An isoleucine at the end of a glycine-rich loop was the landmark of this site on the putative HNH nuclease YajD. It offered a nanobody both a hydrophobic side chain to pack against and a backbone to hydrogen-bond with.

Target sequence: MLKSCTYCGRIHDKKYICPQKKEALKKRQVKKKQGVSDFFHSSAKWTRKSKAIRERDHHLCQSCLHGLDGAGIRYTRDGLGVHHIVPISEDYDLRLDDDNLITLCRECHEKAESGSITRAALQAAVEAGR

Starting nanobody: QWQLVESGGGLVQAGGSLRLSCTASGFTSRILRMGWYRQTAGNEREWVAFITTIGLANYADSVKGRFTISRDNAKNTVYLQMNSLKPEDTAVYYCAALTLSKLSGEVEIKVYWGQGTPVTVSS

Predicted complex (target, then binder):
């Protein structure tokens, strides 16, 4: 059945997903996943867990401490946050797992998000700190 | 009574190889990383390589592919295999140990240095 598409303005089959509709659905999924992440990160469970992980990690960036970005001796206590090695959007069940959580500074957090610091390296750092 | 005892330095022709070792003993703090820095006269110490207790190794760009760091946990010893040596590798090589301790609820990070072992690469 042909119908005018509200996304691209062309007439095509009602069941056909045009590129404009595909992009719009993609943006809705990203926004939905972001909302789940934002809600979890504001929860009391996360506040307690992230505090415990920062204490486990001695209030130090574990990437800098273990040299995961290829730098020599350095360590930082500034701009610290707790990073999910496997993101909540990929595996929600790991959101509070101690082995999936690591304290990083802002720069190393960005490198972990981009993949410049691999998940395997982050997991090794958690194991080394044990 | 901690110690970092280095060995294996010396004189070698360009293109040759040397193996440095560093044995740690007497540490009461946890050693997080061990590795090597090097220094030429009038310059700051330059990072060369570090390895963690679980074998995760990192290298300075200037030595990647030529140098290999390894660790023998039973002997508390790290080795630096230096291949394809260049005159630019001439330096005093210092073993370094990065430690972490928790004293009275306060976390302390310290770096300990060996006495250094000279390496000369002749052309």
């Amino acid at each position: 059945m042909l119908k005018s598409c509200t996304y691209c303005g062309r007439i095509h089959d009602k069941k056909y997903i045009c590129p404009q509709k595909k992009e719009a659905l993609k943006k809705r999924q990203v926004k939905k996943k972001q909302g789940v992440s934002d809600f979890f990160h504001s929860s009391a469970k996360w506040t307690r867990k992230s505090k415990a992980i920062r204490e486990r990690d001695h209030h130090l960036c574990q990437s800098c401490l273990h040299g995961l970005d290829g730098a020599g001796i350095r360590y930082t206590r500034d701009g610290l946050g707790v990073h999910h090695i496997v993101p909540i959007s990929e595996d929600y069940d790991l959101r509070l797992d101690d082995d999936n959580l690591i304290t990083l500074c802002r720069e190393c957090h960005e490198k972990a998000e981009s993949g410049s610091i691999t998940r395997a390296a982050l997991q090794a750092a958690v194991e080394a700190g044990r | 009574q901690w110690q970092l005892v280095e060995s294996g330095g010396g004189l070698v022709q360009a293109g040759g190889s040397l193996r440095l070792s560093c044995t740690a003993s007497g540490f009461t703090s946890r050693i997080l990383r061990m590795g090597w820095y090097r220094q030429t006269a009038g310059n700051e110490r330059e990072w060369v390589a570090f390895i963690t207790t679980i074998g995760l190794a990192n290298y300075a760009d200037s030595v990647k592919g030529r140098f290999t760091i390894s660790r023998d946990n039973a002997k508390n010893t790290v080795y630096l295999q230096m291949n394809s040596l260049k005159p630019e590798d001439t330096a005093v090589y210092y073993c370094a140990a990065l430690t972490l301790s928790k004293l009275s609820g306060e976390v302390e990070i310290k770096v300990y240095w060996g006495q250094g072992t000279p390496v000369t690469v002749s052309s």

All structures and outcomes here were computed, with each design judged at its predicted interface, and none was measured. Numbering runs sequentially along each chain, not by an antibody scheme. Substitutions were always made in the binder, on the best version so far, called the working design.

## Design 1: positions 29 and 50

Alanine went in place of Ser29, which had no stable target contact, and threonine in place of Phe50, a CDR2 residue lying against the target's Gly72 and Ile73. Under these substitutions the predicted interface became stronger, and this became the working design.

Ala29 made no lasting contact, and Thr50 kept only Ile73. Among other shifts, the binder's Arg33 gained the target's Ala71 and Ile73, and its Leu56 reached target Leu68. The smaller residue at 50 may have let the target loop settle differently, though neither substitution was tested alone.

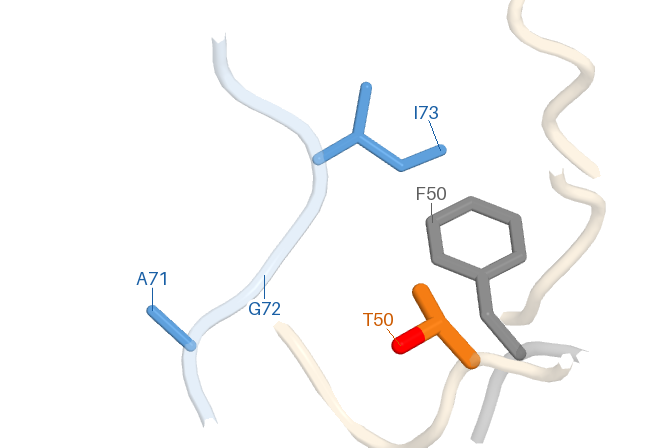
Threonine (orange) in place of Phe50 (gray), with target Ala71, Gly72 and Ile73 (blue). Throughout, dashed lines are the polar contacts of just the one model drawn; a bond that most other predictions lack is treated as absent in the text.

## Design 2: positions 58 and 107

Threonine went in place of Asn58, which hydrogen-bonded to the backbone of target Gly67 and touched Gly70. Histidine went in place of Val107, which rested on the target's His58. With both, the nanobody was predicted to bind far worse. No reliable pose emerged, but threonine may have been too short to keep the hydrogen bond.

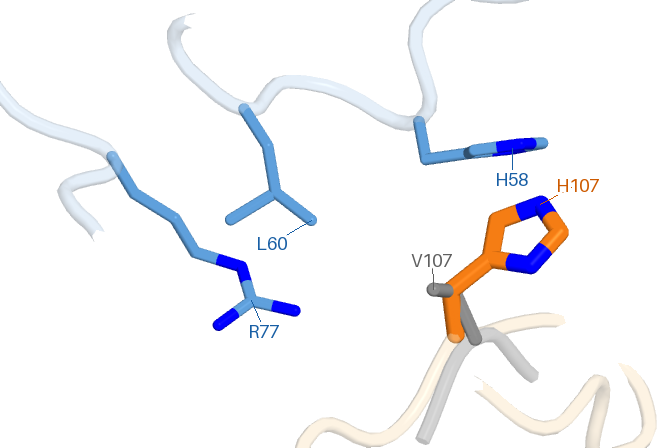
Histidine in place of Val107, near target His58, Leu60 and Arg77.

## Design 3: positions 109 and 111

In CDR3, phenylalanine went in place of Ile109, which met the target's Leu60 and Tyr75, and histidine in place of Val111, which grazed its Ile73. Carrying these, the binder formed a far weaker modelled interaction than the working design. Its placement was uncertain, so crowding by the rings was only a possible explanation.

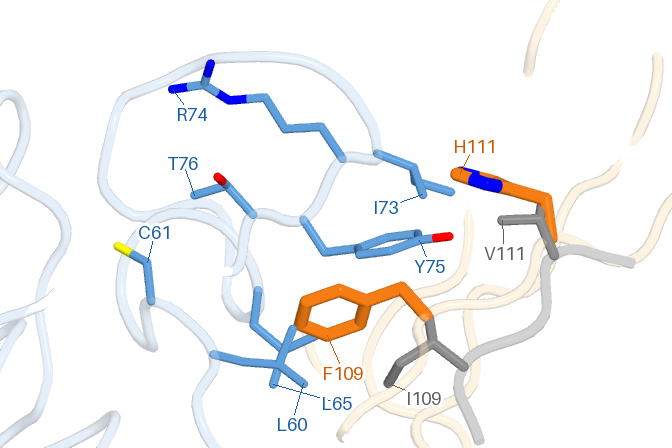
Phenylalanine and histidine in place of Ile109 and Val111, overlaid on the earlier pose near target Leu60, Ile73 and Tyr75.

## Design 4: positions 98 and 107

Threonine went in place of Leu98, which leaned on target Ile73, and tyrosine in place of Val107, beside target His58. The binder ended up binding far worse in the prediction, with no dependable pose. Either lost hydrophobic cover on Ile73 or added bulk at 107 could have been responsible.

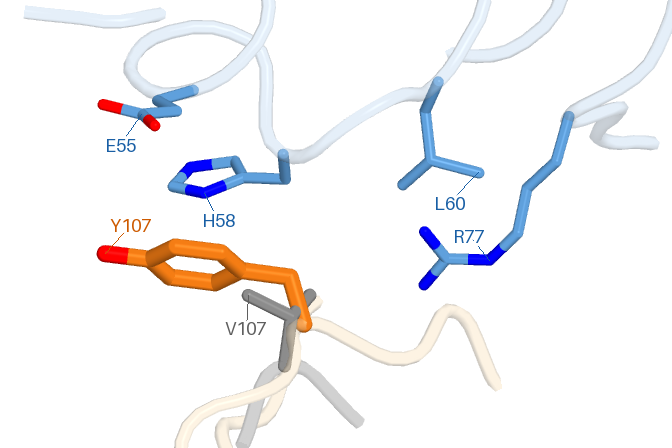
Tyrosine in place of Val107, overlaid on the earlier pose near target His58, Leu60 and Arg77.

## Design 5: positions 30 and 107

Leucine went in place of both Arg30, which hydrogen-bonded to the backbone of target Ala128, and Val107, which touched target His58. The computed verdict was strongly unfavorable, and the complex could not be modelled with confidence. A leucine side chain cannot donate a hydrogen bond, which offered one plausible cause.

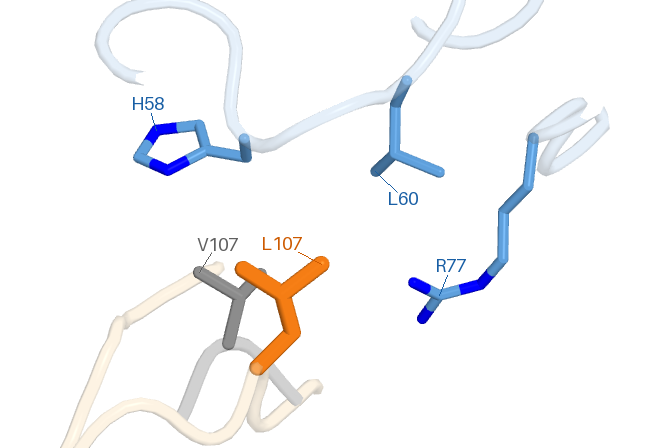
Leucine in place of Val107, near target His58, Leu60 and Arg77.

## Design 6: positions 32 and 111

Histidine went in place of Leu32, which lay against Leu65 in a target helix, and tyrosine in place of Val111, at the edge of target Ile73. The predicted interface became far weaker and had no trustworthy geometry. Larger, more polar rings probably suited these aliphatic partners poorly.

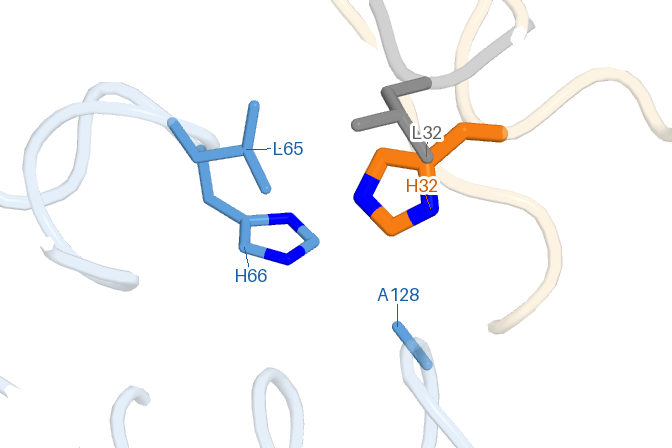
Histidine in place of Leu32, near target Leu65, His66 and Ala128.

## Design 7: positions 33 and 111

Phenylalanine went in place of Arg33, and leucine in place of Val111, which brushed target Ile73. Arg33, in CDR1, hydrogen-bonded to the target backbone at Cys64, Ala71 and Gly72 and lay along His66, Gly67 and Ile73. With these substitutions, the nanobody was expected to bind far worse. No clear pose was found, and a rigid ring may have fitted badly where flexible arginine had been.

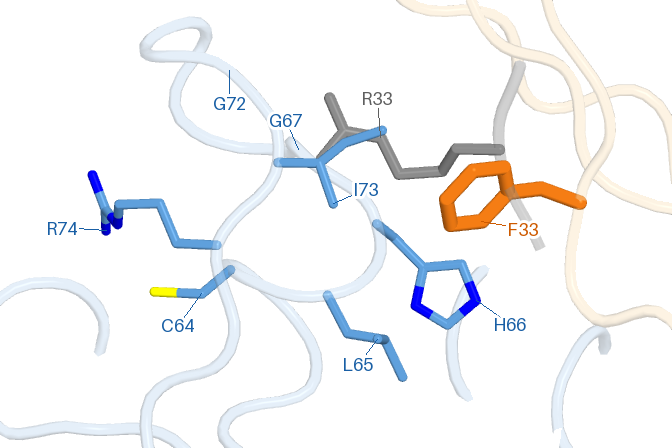
Phenylalanine in place of Arg33, near target Cys64, His66, Gly72 and Ile73.

## Design 8: positions 33 and 58

Isoleucine went in place of Arg33 and leucine in place of Asn58. Both old residues hydrogen-bonded to the backbone of the target's glycine-rich loop. Carrying the pair, the binder formed a far weaker predicted interaction than the working design. Without a credible pose, the loss could not be assigned to either position.

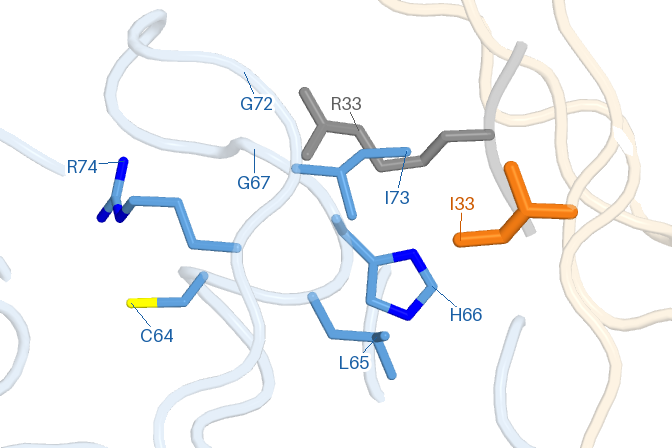
Isoleucine in place of Arg33, near target His66, Gly67 and Ile73.

## Design 9: positions 33 and 96

Asparagine went in place of Arg33, with its bonds to the target backbone, and arginine in place of Ala96, which only skimmed target Ile73. The binder ended up with far worse computed binding and no settled orientation. Asparagine may have lacked reach, or a long, charged arginine may have been unwelcome beside Ile73.

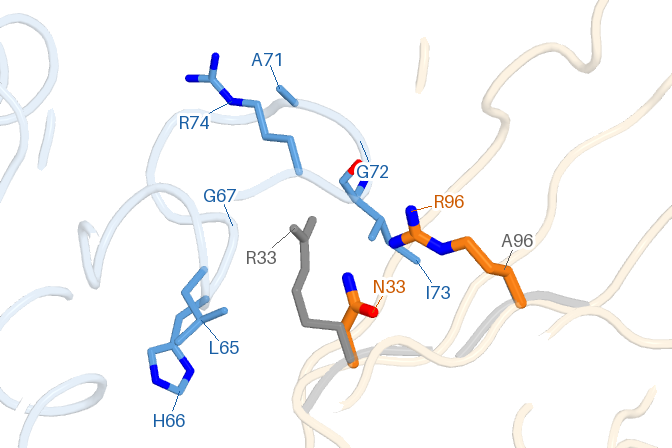
Asparagine and arginine in place of Arg33 and Ala96, overlaid on the earlier pose near target His66, Gly72 and Ile73.

## Design 10: positions 33 and 52

Isoleucine went in place of Arg33, still bonded to the target backbone, and serine in place of Thr52, which lightly touched target His66. The predicted verdict was strongly favorable, and this became the working design.

Ile33 packed against the target's His66 and Ile73, while Ser52 hydrogen-bonded to the His66 backbone. The binder's Thr50 and Val111 closed onto target Gly72 and Ile73 respectively, though its Leu100 left target His58. Compact packing and a new hydrogen bond apparently outweighed arginine's lost bonds. Since design 8 also carried Ile33, its failure probably reflected losing Asn58, lacking Ser52, or both.

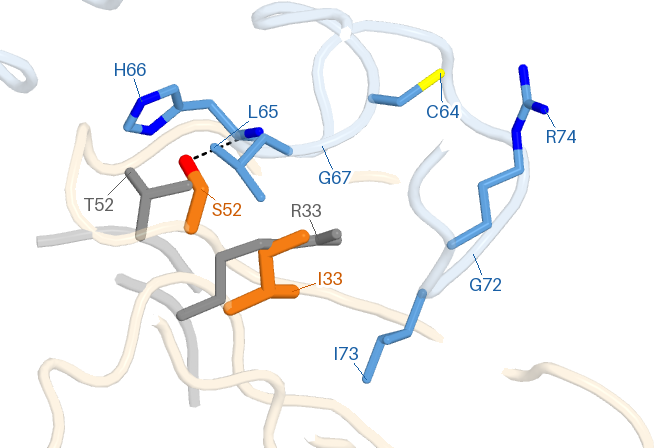
Isoleucine and serine in place of Arg33 and Thr52, near target His66, Gly67 and Ile73.

## Design 11: positions 107 and 111

Tyrosine went in place of Val107, next to target His58, and glycine in place of Val111, now resting on target Ile73. Under these substitutions the modelled interface became far weaker, leaving no reliable contacts to inspect. Glycine has no side chain to offer Ile73, and tyrosine may again have been too bulky.

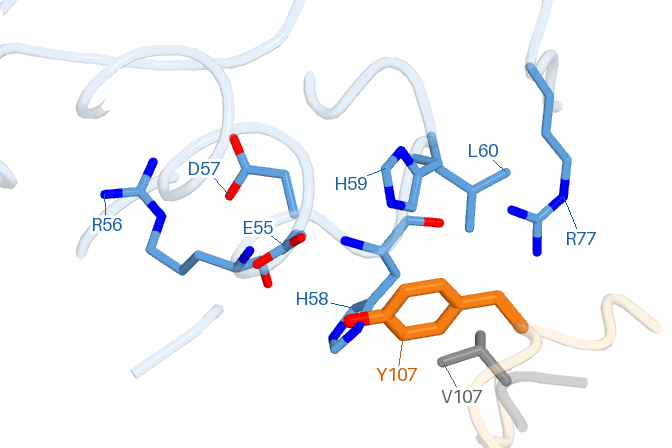
Tyrosine in place of Val107, overlaid on the earlier pose near target His58, Leu60 and Arg77.

## Design 12: positions 33 and 109

Leucine went in place of Ile33, which contacted the target's His66 and Ile73, and valine in place of Ile109, which contacted its Leu60 and Tyr75. With both, the nanobody was predicted to bind better, and it became the working design.

Both positions kept their partners, with Leu33 adding target Gly67 and Val109 adding target Leu65. The binder's Val111 also reached target Tyr75, although Ser52 lost its hydrogen bond and Leu100 lost a contact with target Leu65. Small changes of shape probably let the hydrophobic surfaces fit more closely, but the credit could not be divided.

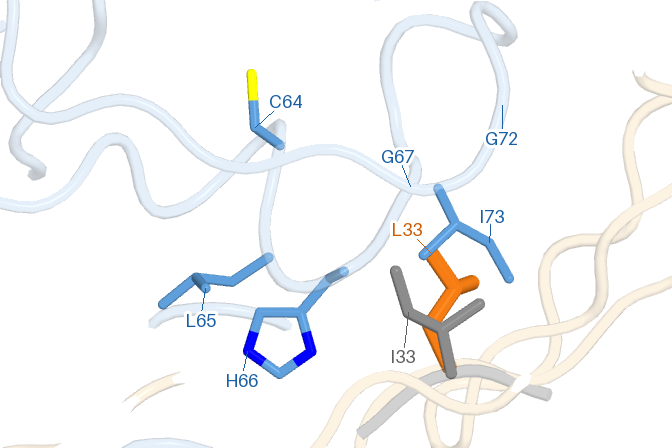
Leucine in place of Ile33, near target His66, Gly67 and Ile73.

## Design 13: positions 50 and 104

Phenylalanine went in place of Thr50, which sat on target Gly72 and Ile73, and glycine in place of Ser104, which had no consistent contact. Carrying these, the binder formed a weaker predicted interaction than the working design.

Phe50 added the target's Gly67 and Gly70, and Gly104 made no stable contact, but the binder's Leu98 and Val111 both lost target Tyr75. The ring may have gained local contact at the expense of CDR3 packing.

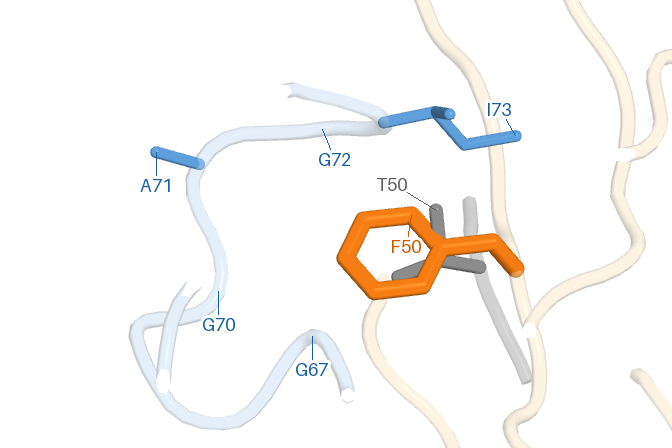
Phenylalanine in place of Thr50, near target Gly67, Gly70, Gly72 and Ile73.

## Design 14: positions 50 and 102

Phenylalanine in place of Thr50, over target Gly72 and Ile73, was now paired with isoleucine in place of Lys102, which scarcely reached target His58. The binder ended up with worse predicted binding.

Ile102 packed against that histidine and Phe50 spread across the loop as before, yet Val111 again lost target Tyr75. The shared phenylalanine was the likely cause, in agreement with design 1.

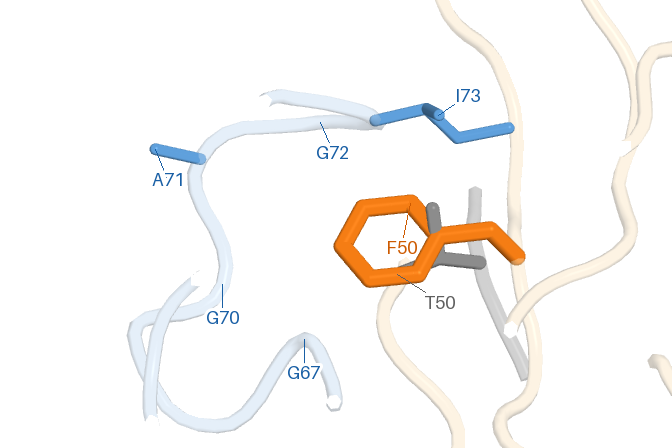
Phenylalanine in place of Thr50, beside target Gly67 and Gly70 through Ile73.

## Design 15: positions 33 and 50

Methionine went in place of Leu33, which covered target His66, Gly67 and Ile73, and leucine in place of Thr50, on target Gly72 and Ile73. The computed verdict was strongly unfavorable. No convincing pose remained, but two longer side chains may have crowded the same loop.

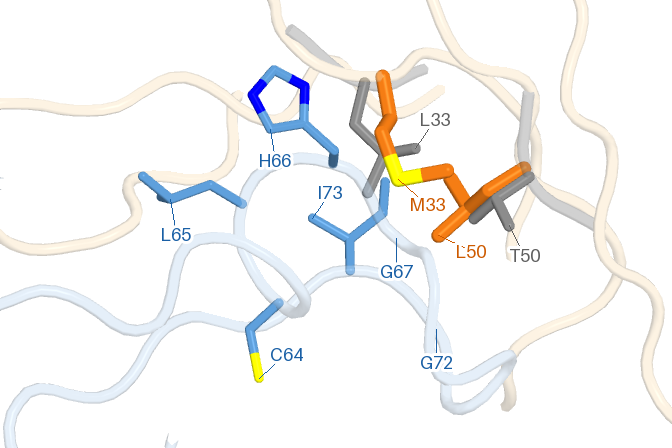
Methionine and leucine in place of Leu33 and Thr50, overlaid on the earlier pose near target His66, Gly72 and Ile73.

## Design 16: positions 98 and 102

Tryptophan went in place of Leu98, which bridged target Ile73 and Tyr75, and histidine in place of Lys102, at the fringe of target His58. The predicted interface became far weaker, and the binder could not be placed reliably. Tryptophan's bulk at a packed position seemed the likelier cause, though it was not tested alone.

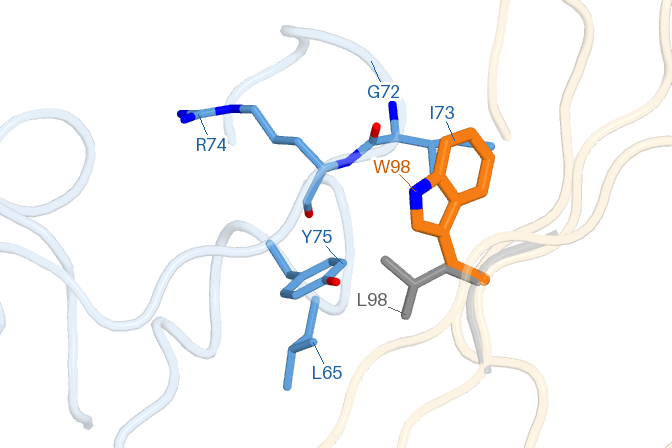
Tryptophan in place of Leu98, overlaid on the earlier pose near target Leu65, Ile73 and Tyr75.

## What the target wanted

Design 12 was the best overall, with a confidently modelled interface and far better predicted binding than the start. It carried Ala29, Leu33, Thr50, Ser52 and Val109.

Final sequence: QWQLVESGGGLVQAGGSLRLSCTASGFTARILLMGWYRQTAGNEREWVATISTIGLANYADSVKGRFTISRDNAKNTVYLQMNSLKPEDTAVYYCAALTLSKLSGEVEVKVYWGQGTPVTVSS

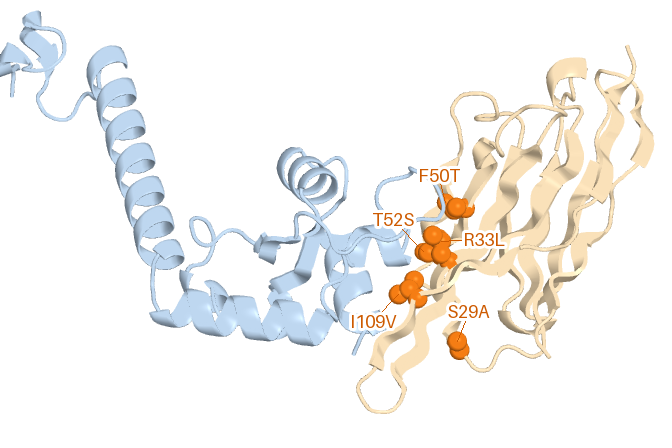
The final complex, with the target pale blue, the binder pale orange and the substituted side chains as orange spheres.

The predictions favored surrounding the target's Ile73 and Tyr75 with modest, mostly aliphatic side chains: leucine at binder positions 33 and 98, threonine at 50, and valine at 109 and 111. Alongside, the binder's Leu32, Ser52 and Val107 met the target's Leu65, His66 and His58 respectively. Framework Trp47, never varied, lay over the target's Gly70 to Gly72.

The favored designs also kept polar partners for the target's backbone, with binder Tyr37 bonding to Ile73, Asn58 to Gly67 and Arg30 to Ala128. Position 33 could do without such bonds when it packed well.

Because substitutions came in pairs, the warnings remained inferences. The predictions argued against replacing Arg30 or Asn58, against phenylalanine or leucine at 50, and against rings at 32, 33 or the CDR3 packing positions 98, 107, 109 and 111. At this site they favored close fit over added bulk.